Worked Trials at a Nanobody Interface with TNF Alpha Induced Protein 2

Target, TNF alpha induced protein 2 (possibly one domain of it): MHAHVSRSCLAPAPRTPGFKASRAGRELPPPPTVRAHSASPPPPQELMEAVHLHLVKEYIVRLSKRSLVLKTSEQQQQLAGHIQASADLIQRFCTQNGSPAAWLHHALPKLAEIIRLQDPSAIKIEVATYATWYPDFSKGHLSAILAIKGNLSSSEVKSIRSILDVSTGTHEPFKSLFSLIKVG
Binder, the starting nanobody: QVQLQESGGGLVQAGGSLRLSCAASGHTFSIIKMGWFRQAPGKEREFVGAINLKLGITSYADSVKDRFTISRDNAKNTVYLEMNNLKPEDTAVYYCAAEDKRFRGSPPTEDSYYWGQGTQVTVSS

The predicted pose of the binder on its target:
């Protein structure tokens, strides 16, 4: 066993609760359209960072505003898979075109994980992790995502939301993602 | 940068108990989550349980719930897996994993985790 973990050393994706599972629901909108046939020289990094942020932000906006309620684990796993596939597409496109914004890479996969998980304790762990990665993720944003999970009780939702009452303790500057996203 | 070392594996009879340790060394300041995984010969690696180090919240796979317990000693940068009422199907190599918040700028693949080299647990019937 080596000191690094390669992709071949991990359990097959998806992993079990807390890390990943399988397929997503069918009501997800398609990924944002990108210019498929452009052969131009790579755009400046500043432009590609803005495009990368726009694609991720708009995906989250669409997901948050669908009023989608999925009552079964299988439907939620199918949706999570679709979100992951969209995340991979966005990442591939932006990386190939020189985006420096690797920090955006985690936004959709970790959100997909929250949707896929069924155990409230596992969801709490991932919400705490997500808030460390994206400190501007708020209770409002979390509520919009949890609303998709039609099999959570009101007390479970309240308990998961309370995770965001705990300070992350970070004083590091962070780039805005969720503060650009209105939920309602 | 971070190294994880599992210990405490061995041979035990069914119904017995073992306690595994995972000690983290190096630049451990930013580790936020740790977990246990296992892999039996010829089978896929499977999740066992996880702990958020700040909040102490734990979660477990259904197959081990009520038999296994994860705890932590943050002063020693160590997490433990206490395994009770062991069954032959628990036989596997057990791996510790850690998620570091500094990987925010990395892809969410295997590069988001540090992994130990594993410790063998064998449960005889």
């Amino acid at each position: 066993m080596h000191a690094h973990v390669s992709r071949s050393c991990l359990a097959p994706a998806p992993r079990t609760p807390g890390f990943k599972a399988s397929r997503a629901g069918r009501e997800l909108p398609p990924p944002p359209t990108v210019r498929a046939h452009s052969a131009s020289p790579p755009p400046p990094q500043e432009l590609m960072e803005a495009v990368h942020l726009h694609l991720v932000k708009e995906y989250i906006v669409r997901l948050s505003k669908r009023s989608l309620v999925l009552k079964t684990s299988e439907q939620q796993q199918q949706l999570a898979g679709h979100i992951q596939a969209s995340a991979d597409l966005i990442q591939r496109f932006c990386t190939q075109n020189g985006s420096p914004a690797a920090w955006l890479h985690h936004a959709l996969p970790k959100l997909a994980e929250i949707i896929r998980l069924q155990d409230p304790s596992a969801i709490k762990i991932e919400v705490a992790t997500y808030a460390t990665w994206y400190p501007d993720f708020s209770k409002g944003h979390l509520s919009a995502i949890l609303a998709i999970k039609g099999n959570l009780s009101s007390s479970e939702v309240k308990s998961i939301r309370s995770i965001l009452d705990v300070s992350t303790g970070t004083h590091e500057p962070f780039k805005s993602l969720f503060s650009l996203i209105k939920v309602g | 940068q971070v190294q994880l070392q599992e210990s405490g594996g061995g041979l035990v009879q069914a119904g017995g108990s073992l306690r595994l340790s995972c000690a983290a060394s190096g630049h451990t300041f930013s580790i936020i989550k740790m977990g246990w995984f296992r892999q039996a010969p010829g089978k896929e690696r499977e999740f066992v349980g996880a702990i958020n180090l700040k909040l102490g919240i734990t979660s477990y796979a259904d197959s081990v719930k009520d038999r296994f317990t994860i705890s932590r000693d943050n002063a020693k940068n160590t997490v433990y897996l206490e395994m009770n009422n062991l069954k032959p199907e628990d036989t596997a190599v057990y791996y510790c994993a850690a998620e570091d918040k500094r990987f925010r700028g990395s892809p969410p693949t295997e590069d988001s985790y540090y992994w130990g080299q594993g410790t063998q647990v064998t449960v005889s019937s």

Residues are numbered sequentially along each chain, not by an antibody scheme. Structures and rankings alike are computed, and no experiment stands behind either.

The target site combines helices and loops. Its helices offer apolar and aromatic residues, such as Ile125 and Trp133, beside charged ones, such as Lys110 and Glu126. Nearby loops include Asp119 and the stretch around Ser167 and Thr168. In the starting model, the binder's CDR1 residue Lys33 pairs with target Glu126. CDR2 lies over Ile125 and reaches the Ser167 loop, while CDR3 runs along His105, His106 and Trp133. Each trial below changes the baseline, meaning the best-ranked design so far.

1. Q: Binder Ile51, in CDR2, lightly touches target Ile125. Binder Arg104, in CDR3, packs against target Trp133, and its side chain hydrogen-bonds to that residue's backbone; its own backbone bonds to His106. What do Ile51Leu and Arg104Glu do together?

A: The pair is predicted to weaken binding severely. The model no longer places the binder reliably, so there are no new contacts to interpret. Arg104Glu reverses a charge, which may contribute, but the two replacements cannot be separated. The baseline stays as it was.

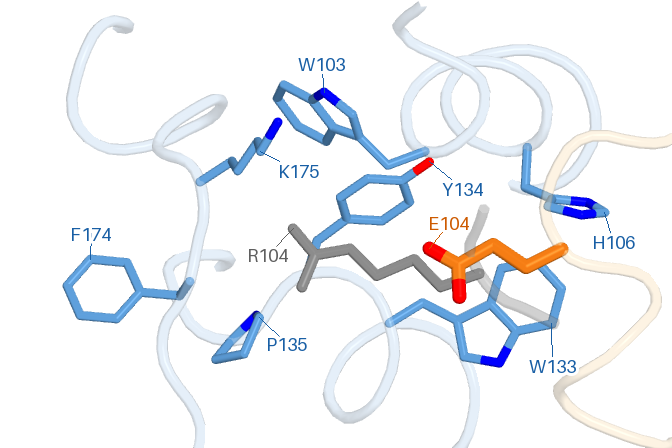
Close-up of Arg104Glu, with the old side chain gray, the new one orange and target residues, including His106 and Trp133, blue. Throughout, dashed lines are the polar contacts of just the one model drawn; the text follows the consensus of the predictions, so the two can differ.

2. Q: Binder Asn52, in CDR2, packs against target Ile125, and binder Pro107, in CDR3, against target His105. What follows from Asn52Phe with Pro107Leu?

A: This combination ranks better in the calculation, and both replacements join the baseline. Phe52 now covers Ile125, Ala128 and Thr129, while Leu107 only grazes Gln91 and His105. The binder shifts, and Leu55 loses Ile163. A likely reason for the gain is that a large aromatic side chain covers more of this mostly apolar patch than polar asparagine does.

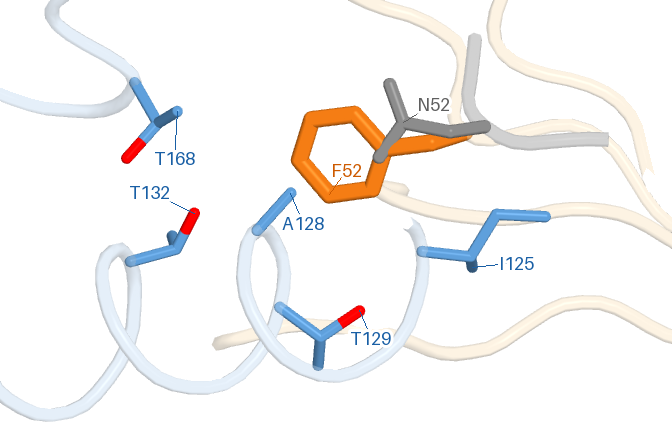
Close-up of Asn52Phe, with target Ile125, Ala128, Thr129, Thr132 and Thr168.

3. Q: Binder Ile57, in CDR2, packs on target Lys124 and Ile125. Binder Phe103, in CDR3, hydrogen-bonds through its backbone to target His106. How do Ile57Leu and Phe103Leu fare?

A: Together they are predicted to be helpful, and both are carried forward. Leu57 packs on Lys124 and Ile163; Leu103 lightly touches His106 and Trp133. Elsewhere, Ile32 gains Thr132 and Glu99 gains a hydrogen bond to Trp133, though Lys54 loses its bond to the backbone of Ser167. The apolar match between Leu57 and Ile163 may help, but neither replacement has been tested alone.

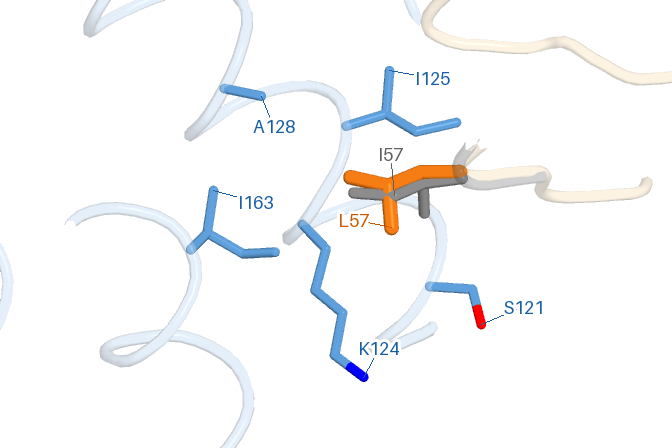
Close-up of Ile57Leu, with target Ser121, Lys124, Ile125, Ala128 and Ile163.

4. Q: Binder Lys33, in CDR1, forms a salt bridge with target Glu126. Binder Tyr113, late in CDR3, packs on target His4. What is the effect of Lys33Thr plus Tyr113Phe?

A: The calculation sees essentially no change, so neither is kept. Thr33 packs on Met1 and hydrogen-bonds to Thr129, while Phe113 packs on Met1, His4 and Val5. The binder shifts, and Glu99 loses its hydrogen bond to Trp133. Perhaps the new polar contact at position 33 offsets the lost charge pairing.

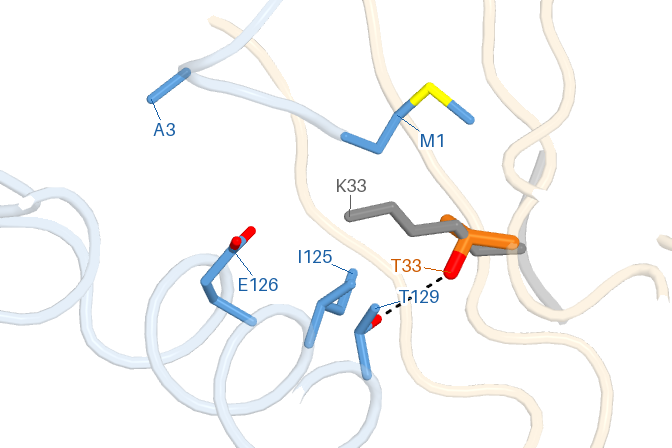
Close-up of Lys33Thr, with target Met1, Ala3, Ile125, Glu126 and Thr129.

5. Q: Two CDR3 residues change here. Binder Lys101 packs on target Thr132 and hydrogen-bonds to Thr170, while binder Gly105 merely brushes target Ala102. What do Lys101Ile and Gly105Trp bring?

A: The design with both is predicted to bind better, and it becomes the baseline. Ile101 packs on Thr132 and Trp133. Trp105 reaches Trp103, Pro173, Phe174 and Lys175. Arg104 gives up its bonds to His106 and the Trp133 backbone, but its side chain now bonds to the backbone of Pro173. The gain plausibly reflects added apolar and aromatic surface, since glycine has no side chain to offer.

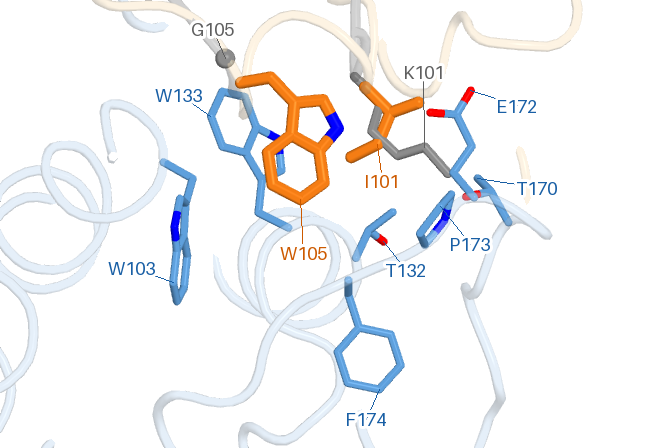
Close-up of Lys101Ile and Gly105Trp, with target residues including Trp103, Thr132, Trp133, Pro173 and Phe174.

6. Q: Binder Phe52, in CDR2, now packs on target Ile125, Ala128, Thr129 and Thr168, and binder Leu103, in CDR3, on target Trp133. What happens with Phe52Leu and Leu103Trp?

A: The pair is disfavored by the calculation, and the baseline is unchanged. Leu52 keeps only Ile125. Trp103 hydrogen-bonds through its backbone to His106 but no longer packs on Trp133. Lys54 and Leu55 also lose Thr168, and Leu57 loses Ile163. Leucine is smaller than phenylalanine and lacks its ring, which may explain the thinner coverage at 52; the share owed to Trp103 is unknown.

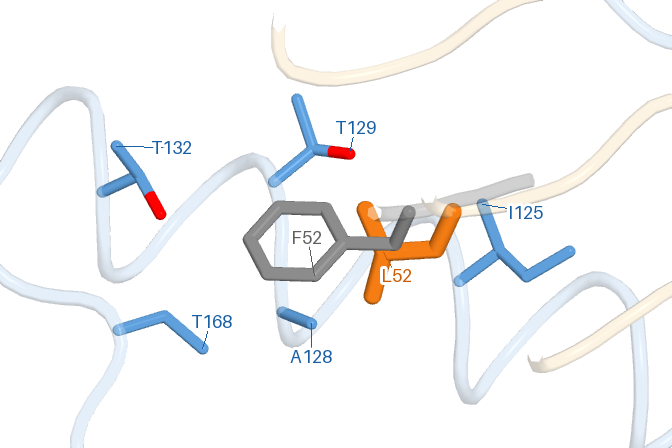
Close-up of Phe52Leu, with target Ile125, Ala128, Thr129, Thr132 and Thr168.

7. Q: In CDR3, binder Ser106 hydrogen-bonds through its backbone to target His106, and binder Pro108 packs on target His105 and His106. What do Ser106Arg and Pro108Asp change?

A: Taken together, they are predicted to be neutral, and the baseline stands. Arg106 keeps the backbone bond, whereas Asp108 has no lasting contact with the target. Arg104 gains a side-chain bond to the backbone of Thr132, while Trp105 loses Pro173. Because residue 106 bonds through its backbone, its side chain may matter little here.

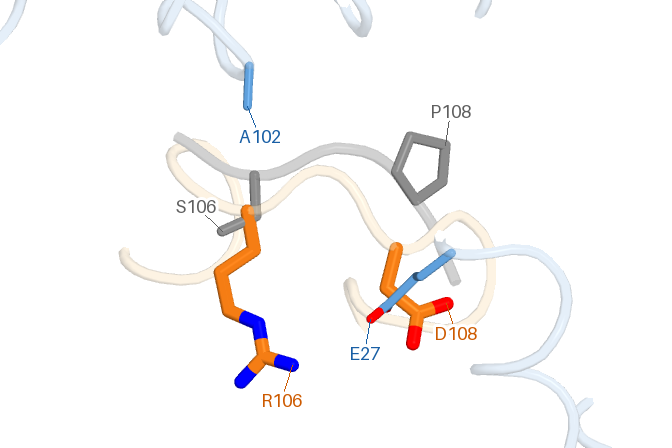
Close-up of Ser106Arg and Pro108Asp, with the old binder laid onto the new pose and target Glu27 and Ala102 drawn.

8. Q: Binder Gly35, in CDR1, lightly touches target Leu10. Binder Tyr113, in CDR3, does the same to Cys9 and Leu10. What results from Gly35Pro with Tyr113Arg?

A: The ranking barely moves, and neither replacement is adopted. Pro35 and Arg113 both lack steady target contacts, the binder shifts, and Trp105 loses Pro173. The original contacts were slight, so losing them may cost little.

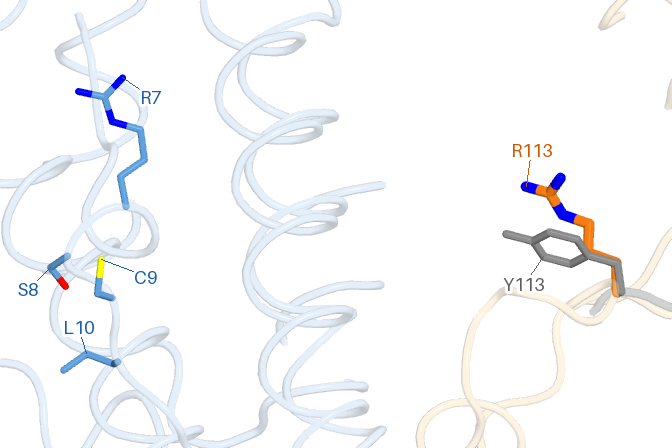
Close-up of Tyr113Arg, with target Arg7, Ser8, Cys9 and Leu10.

9. Q: Binder Phe52 spans target Ile125, Ala128, Thr129 and Thr168. Binder Ile101, in CDR3, packs on target Thr132 and Trp133. How do Phe52Met and Ile101Leu perform?

A: This version ranks worse in the calculation and is set aside. Met52 retains Ile125 and Ala128 but loses both threonines, while Leu101 keeps both of its contacts. Arg104 gains a salt bridge with Glu172, yet Trp105 loses Lys175. Methionine is apolar but not aromatic, so it may be a poorer cover for this patch.

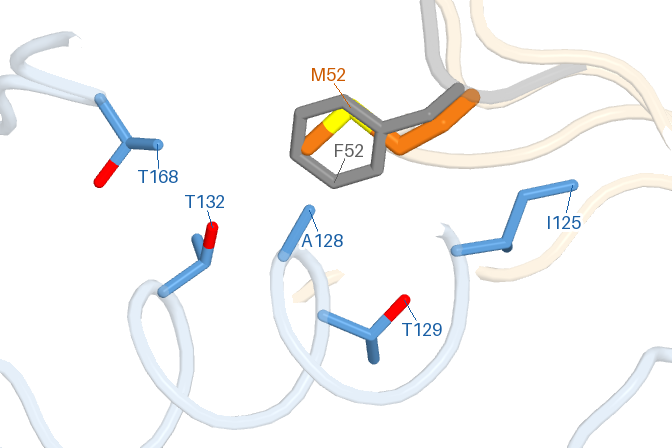
Close-up of Phe52Met, with target Ile125, Ala128, Thr129, Thr132 and Thr168.

10. Q: In CDR2, binder Ile51 lightly touches target Ile125, and binder Leu55 packs on target Val166 and Thr168. What is the result of Ile51Ala and Leu55Pro?

A: They are predicted to be very harmful together, and the baseline remains. No dependable placement emerges, so contacts cannot explain the drop. Proline restricts the backbone, which could disturb the loop, but Ile51Ala may share the blame.

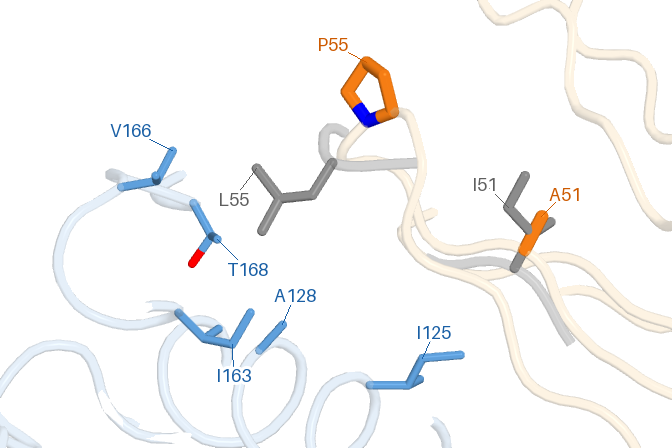
Close-up of Ile51Ala and Leu55Pro, with the variant laid onto the earlier design's pose and target Ile125, Ala128, Ile163, Val166 and Thr168 drawn.

11. Q: Binder Ile51 again has its slight contact with target Ile125, and binder Thr58, also in CDR2, touches target Ser121 and Ile125 just as lightly. What do Ile51Val and Thr58Leu do?

A: The calculation treats this design as a near tie, so the baseline is retained. Val51 has no steady target contact, and Leu58 touches the same two residues as before, although the binder shifts. Valine is close to isoleucine in size and character, which may be why the change is tolerated.

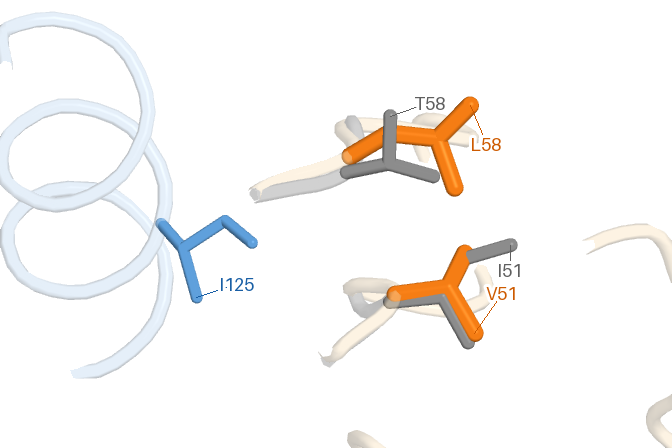
Close-up of Ile51Val and Thr58Leu, with target Ile125.

12. Q: Binder Phe52 packs on target Ile125, Ala128, Thr129 and Thr168, and binder Leu57 on target Lys124, Ile125 and Ile163. What comes of Phe52Tyr and Leu57Ile?

A: The two together are predicted to weaken binding, and neither is kept. Tyr52 gains a hydrogen bond to Thr132 but loses packing on Thr129 and Thr168. Ile57 loses Ile163. Leu55 also gives up Thr168, and Trp105 gives up Pro173. The added polar bond apparently does not repay the lost packing, though the pair leaves each replacement's share unclear.

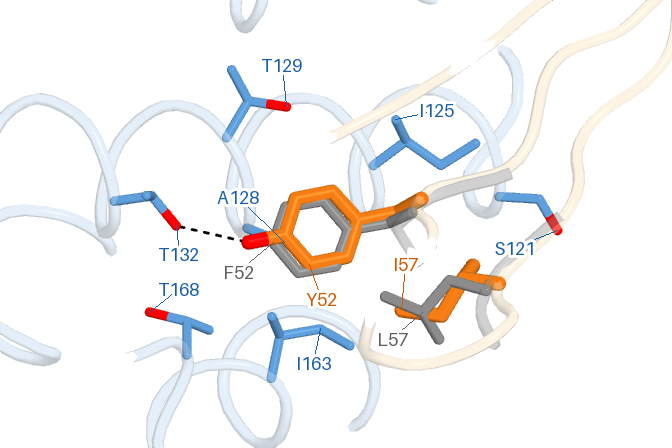
Close-up of Phe52Tyr and Leu57Ile, with target residues including Ile125, Thr129, Thr132, Ile163 and Thr168.

13. Q: Binder Ser106 holds target His106 through its backbone, while its CDR3 neighbor Leu107 packs on target Gln91, Ala102 and His105. What do Ser106Asn and Leu107Pro change?

A: Very little: the prediction is about level, and the baseline does not move. Asn106 keeps the backbone bond, but Pro107 only grazes Ala102. The binder shifts, Trp105 loses Pro173 and Pro108 loses His106, while binder Arg102 gains packing on Glu172. That new contact may partly compensate.

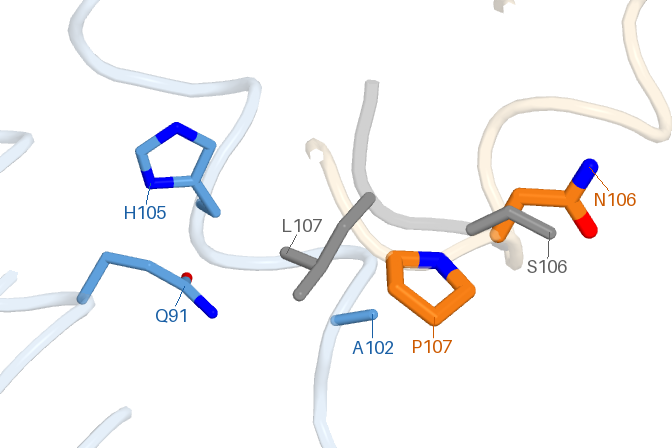
Close-up of Ser106Asn and Leu107Pro, with target Gln91, Ala102 and His105.

14. Q: Binder Leu55, in CDR2, packs on target Val166 and Thr168, and binder Pro108, in CDR3, on target His105 and His106. How does the design respond to Leu55Ser with Pro108Phe?

A: It is predicted to bind far worse, so the baseline is kept. Ser55 has no steady target contact, and Phe108 turns to Arg26. Phe52 and Lys54 lose packing on Thr168, and Trp105 loses Pro173, despite new hydrogen bonds from Lys54 and Arg104. Serine is small and polar, a poor substitute for leucine beside Val166, but Pro108Phe may also contribute.

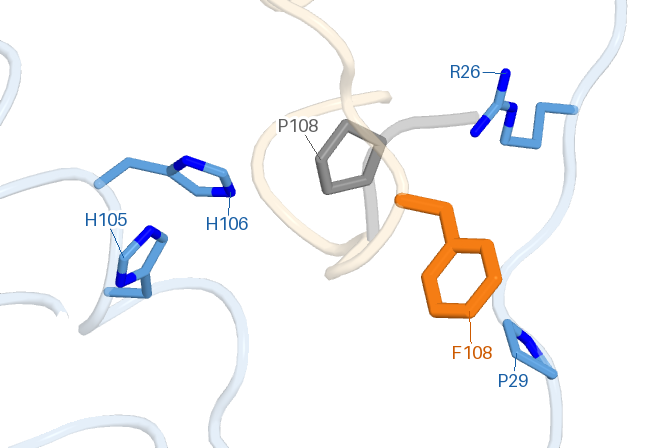
Close-up of Pro108Phe, with target Arg26, Pro29, His105 and His106.

15. Q: Binder Leu107 packs on target Gln91, Ala102 and His105; binder Tyr113 lightly touches Cys9 and Leu10. What is the effect of Leu107Tyr and Tyr113Asp?

A: The pair is predicted to be harmless but no improvement, and the baseline holds. Tyr107 keeps all three contacts and adds a side-chain hydrogen bond to the backbone of Ser99. Asp113 has no steady contact. Arg104 also gains a bond to the backbone of Thr132. The contacts do not show why these additions fail to raise the ranking.

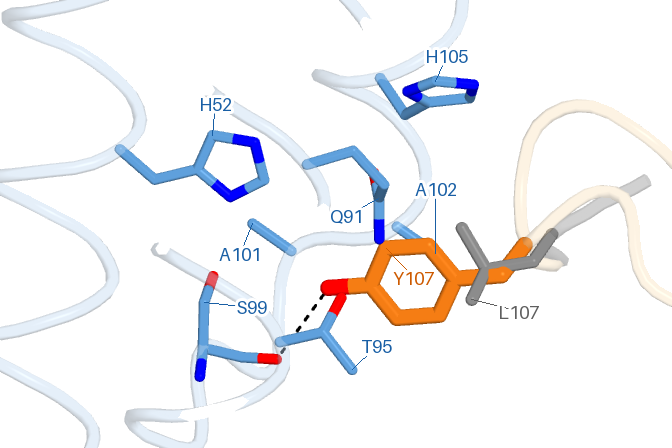
Close-up of Leu107Tyr, with target residues including Gln91, Ser99, Ala102 and His105.

16. Q: Binder Ile51 lightly touches target Ile125, and binder Ser59, at the end of CDR2, packs on target Ser121 and Ala122. What happens with Ile51Phe and Ser59Val?

A: The combination is strongly disfavored by the calculation, and the baseline is unchanged. The model gives no trustworthy placement, so new contacts cannot be read. Phenylalanine is much bulkier than isoleucine and may not be accommodated at position 51, but the effect of Ser59Val is not isolated.

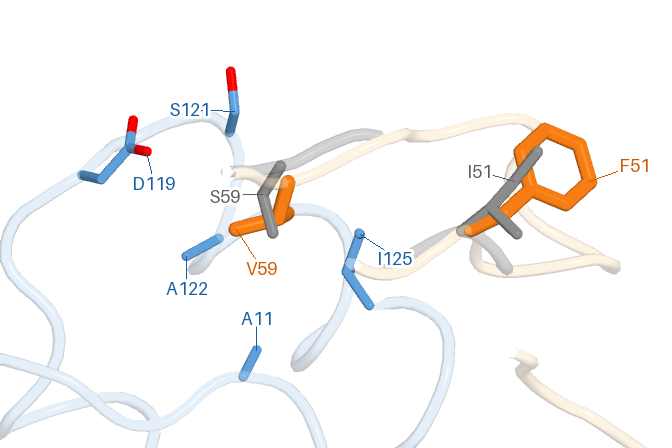
Close-up of Ile51Phe and Ser59Val, with the variant laid onto the earlier design's pose and target residues including Asp119, Ser121, Ala122 and Ile125 drawn.

The overall best is the design from trial 5, carrying Asn52Phe, Ile57Leu, Lys101Ile, Phe103Leu, Gly105Trp and Pro107Leu. It is predicted to bind far better than the start.

Final binder: QVQLQESGGGLVQAGGSLRLSCAASGHTFSIIKMGWFRQAPGKEREFVGAIFLKLGLTSYADSVKDRFTISRDNAKNTVYLEMNNLKPEDTAVYYCAAEDIRLRWSLPTEDSYYWGQGTQVTVSS

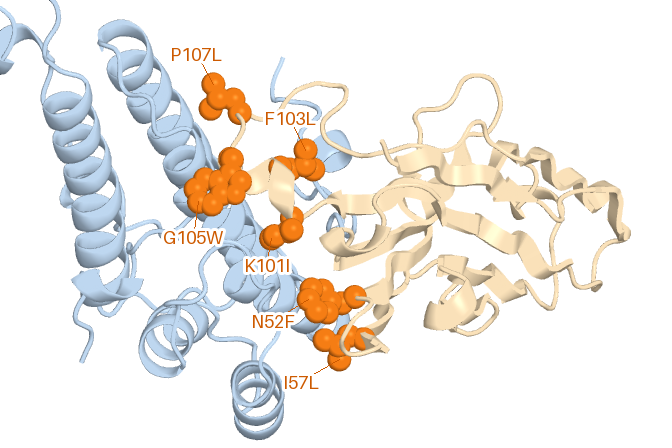
The whole final complex, with the target pale blue, the binder pale orange and the side chains that differ from the start shown as orange spheres.

What this target wants from a binder

The predictions favor a large aromatic side chain at position 52, over target Ile125, Ala128, Thr129 and Thr168. Phenylalanine is the best choice tried; leucine, methionine and tyrosine all rank worse, though each arrived with a partner. Leucine at 55 and 57 supplies apolar contact with Val166 and Ile163. Proline or serine at 55 is best avoided, with the caution that both were tested in pairs.

In CDR3, the favored pattern is apolar at 101 and 103, facing Trp133, and tryptophan at 105, reaching Trp103 and the Pro173 loop. Arg104 supports this region, and a negative charge there looks risky. Position 106 tolerates varied side chains while its backbone holds His106. Position 107 accepts leucine, proline or tyrosine with little predicted difference.

Position 51 deserves care despite its slight contact: valine is tolerated, while leucine, alanine and phenylalanine each appear in designs that fall sharply. Position 113 is permissive in the pairs tried. Lys33 can pair with Glu126, but threonine serves about as well in the one pair that tests it. Overall, the predictions favor broad apolar and aromatic coverage, and a new hydrogen bond does not reliably make up for losing it.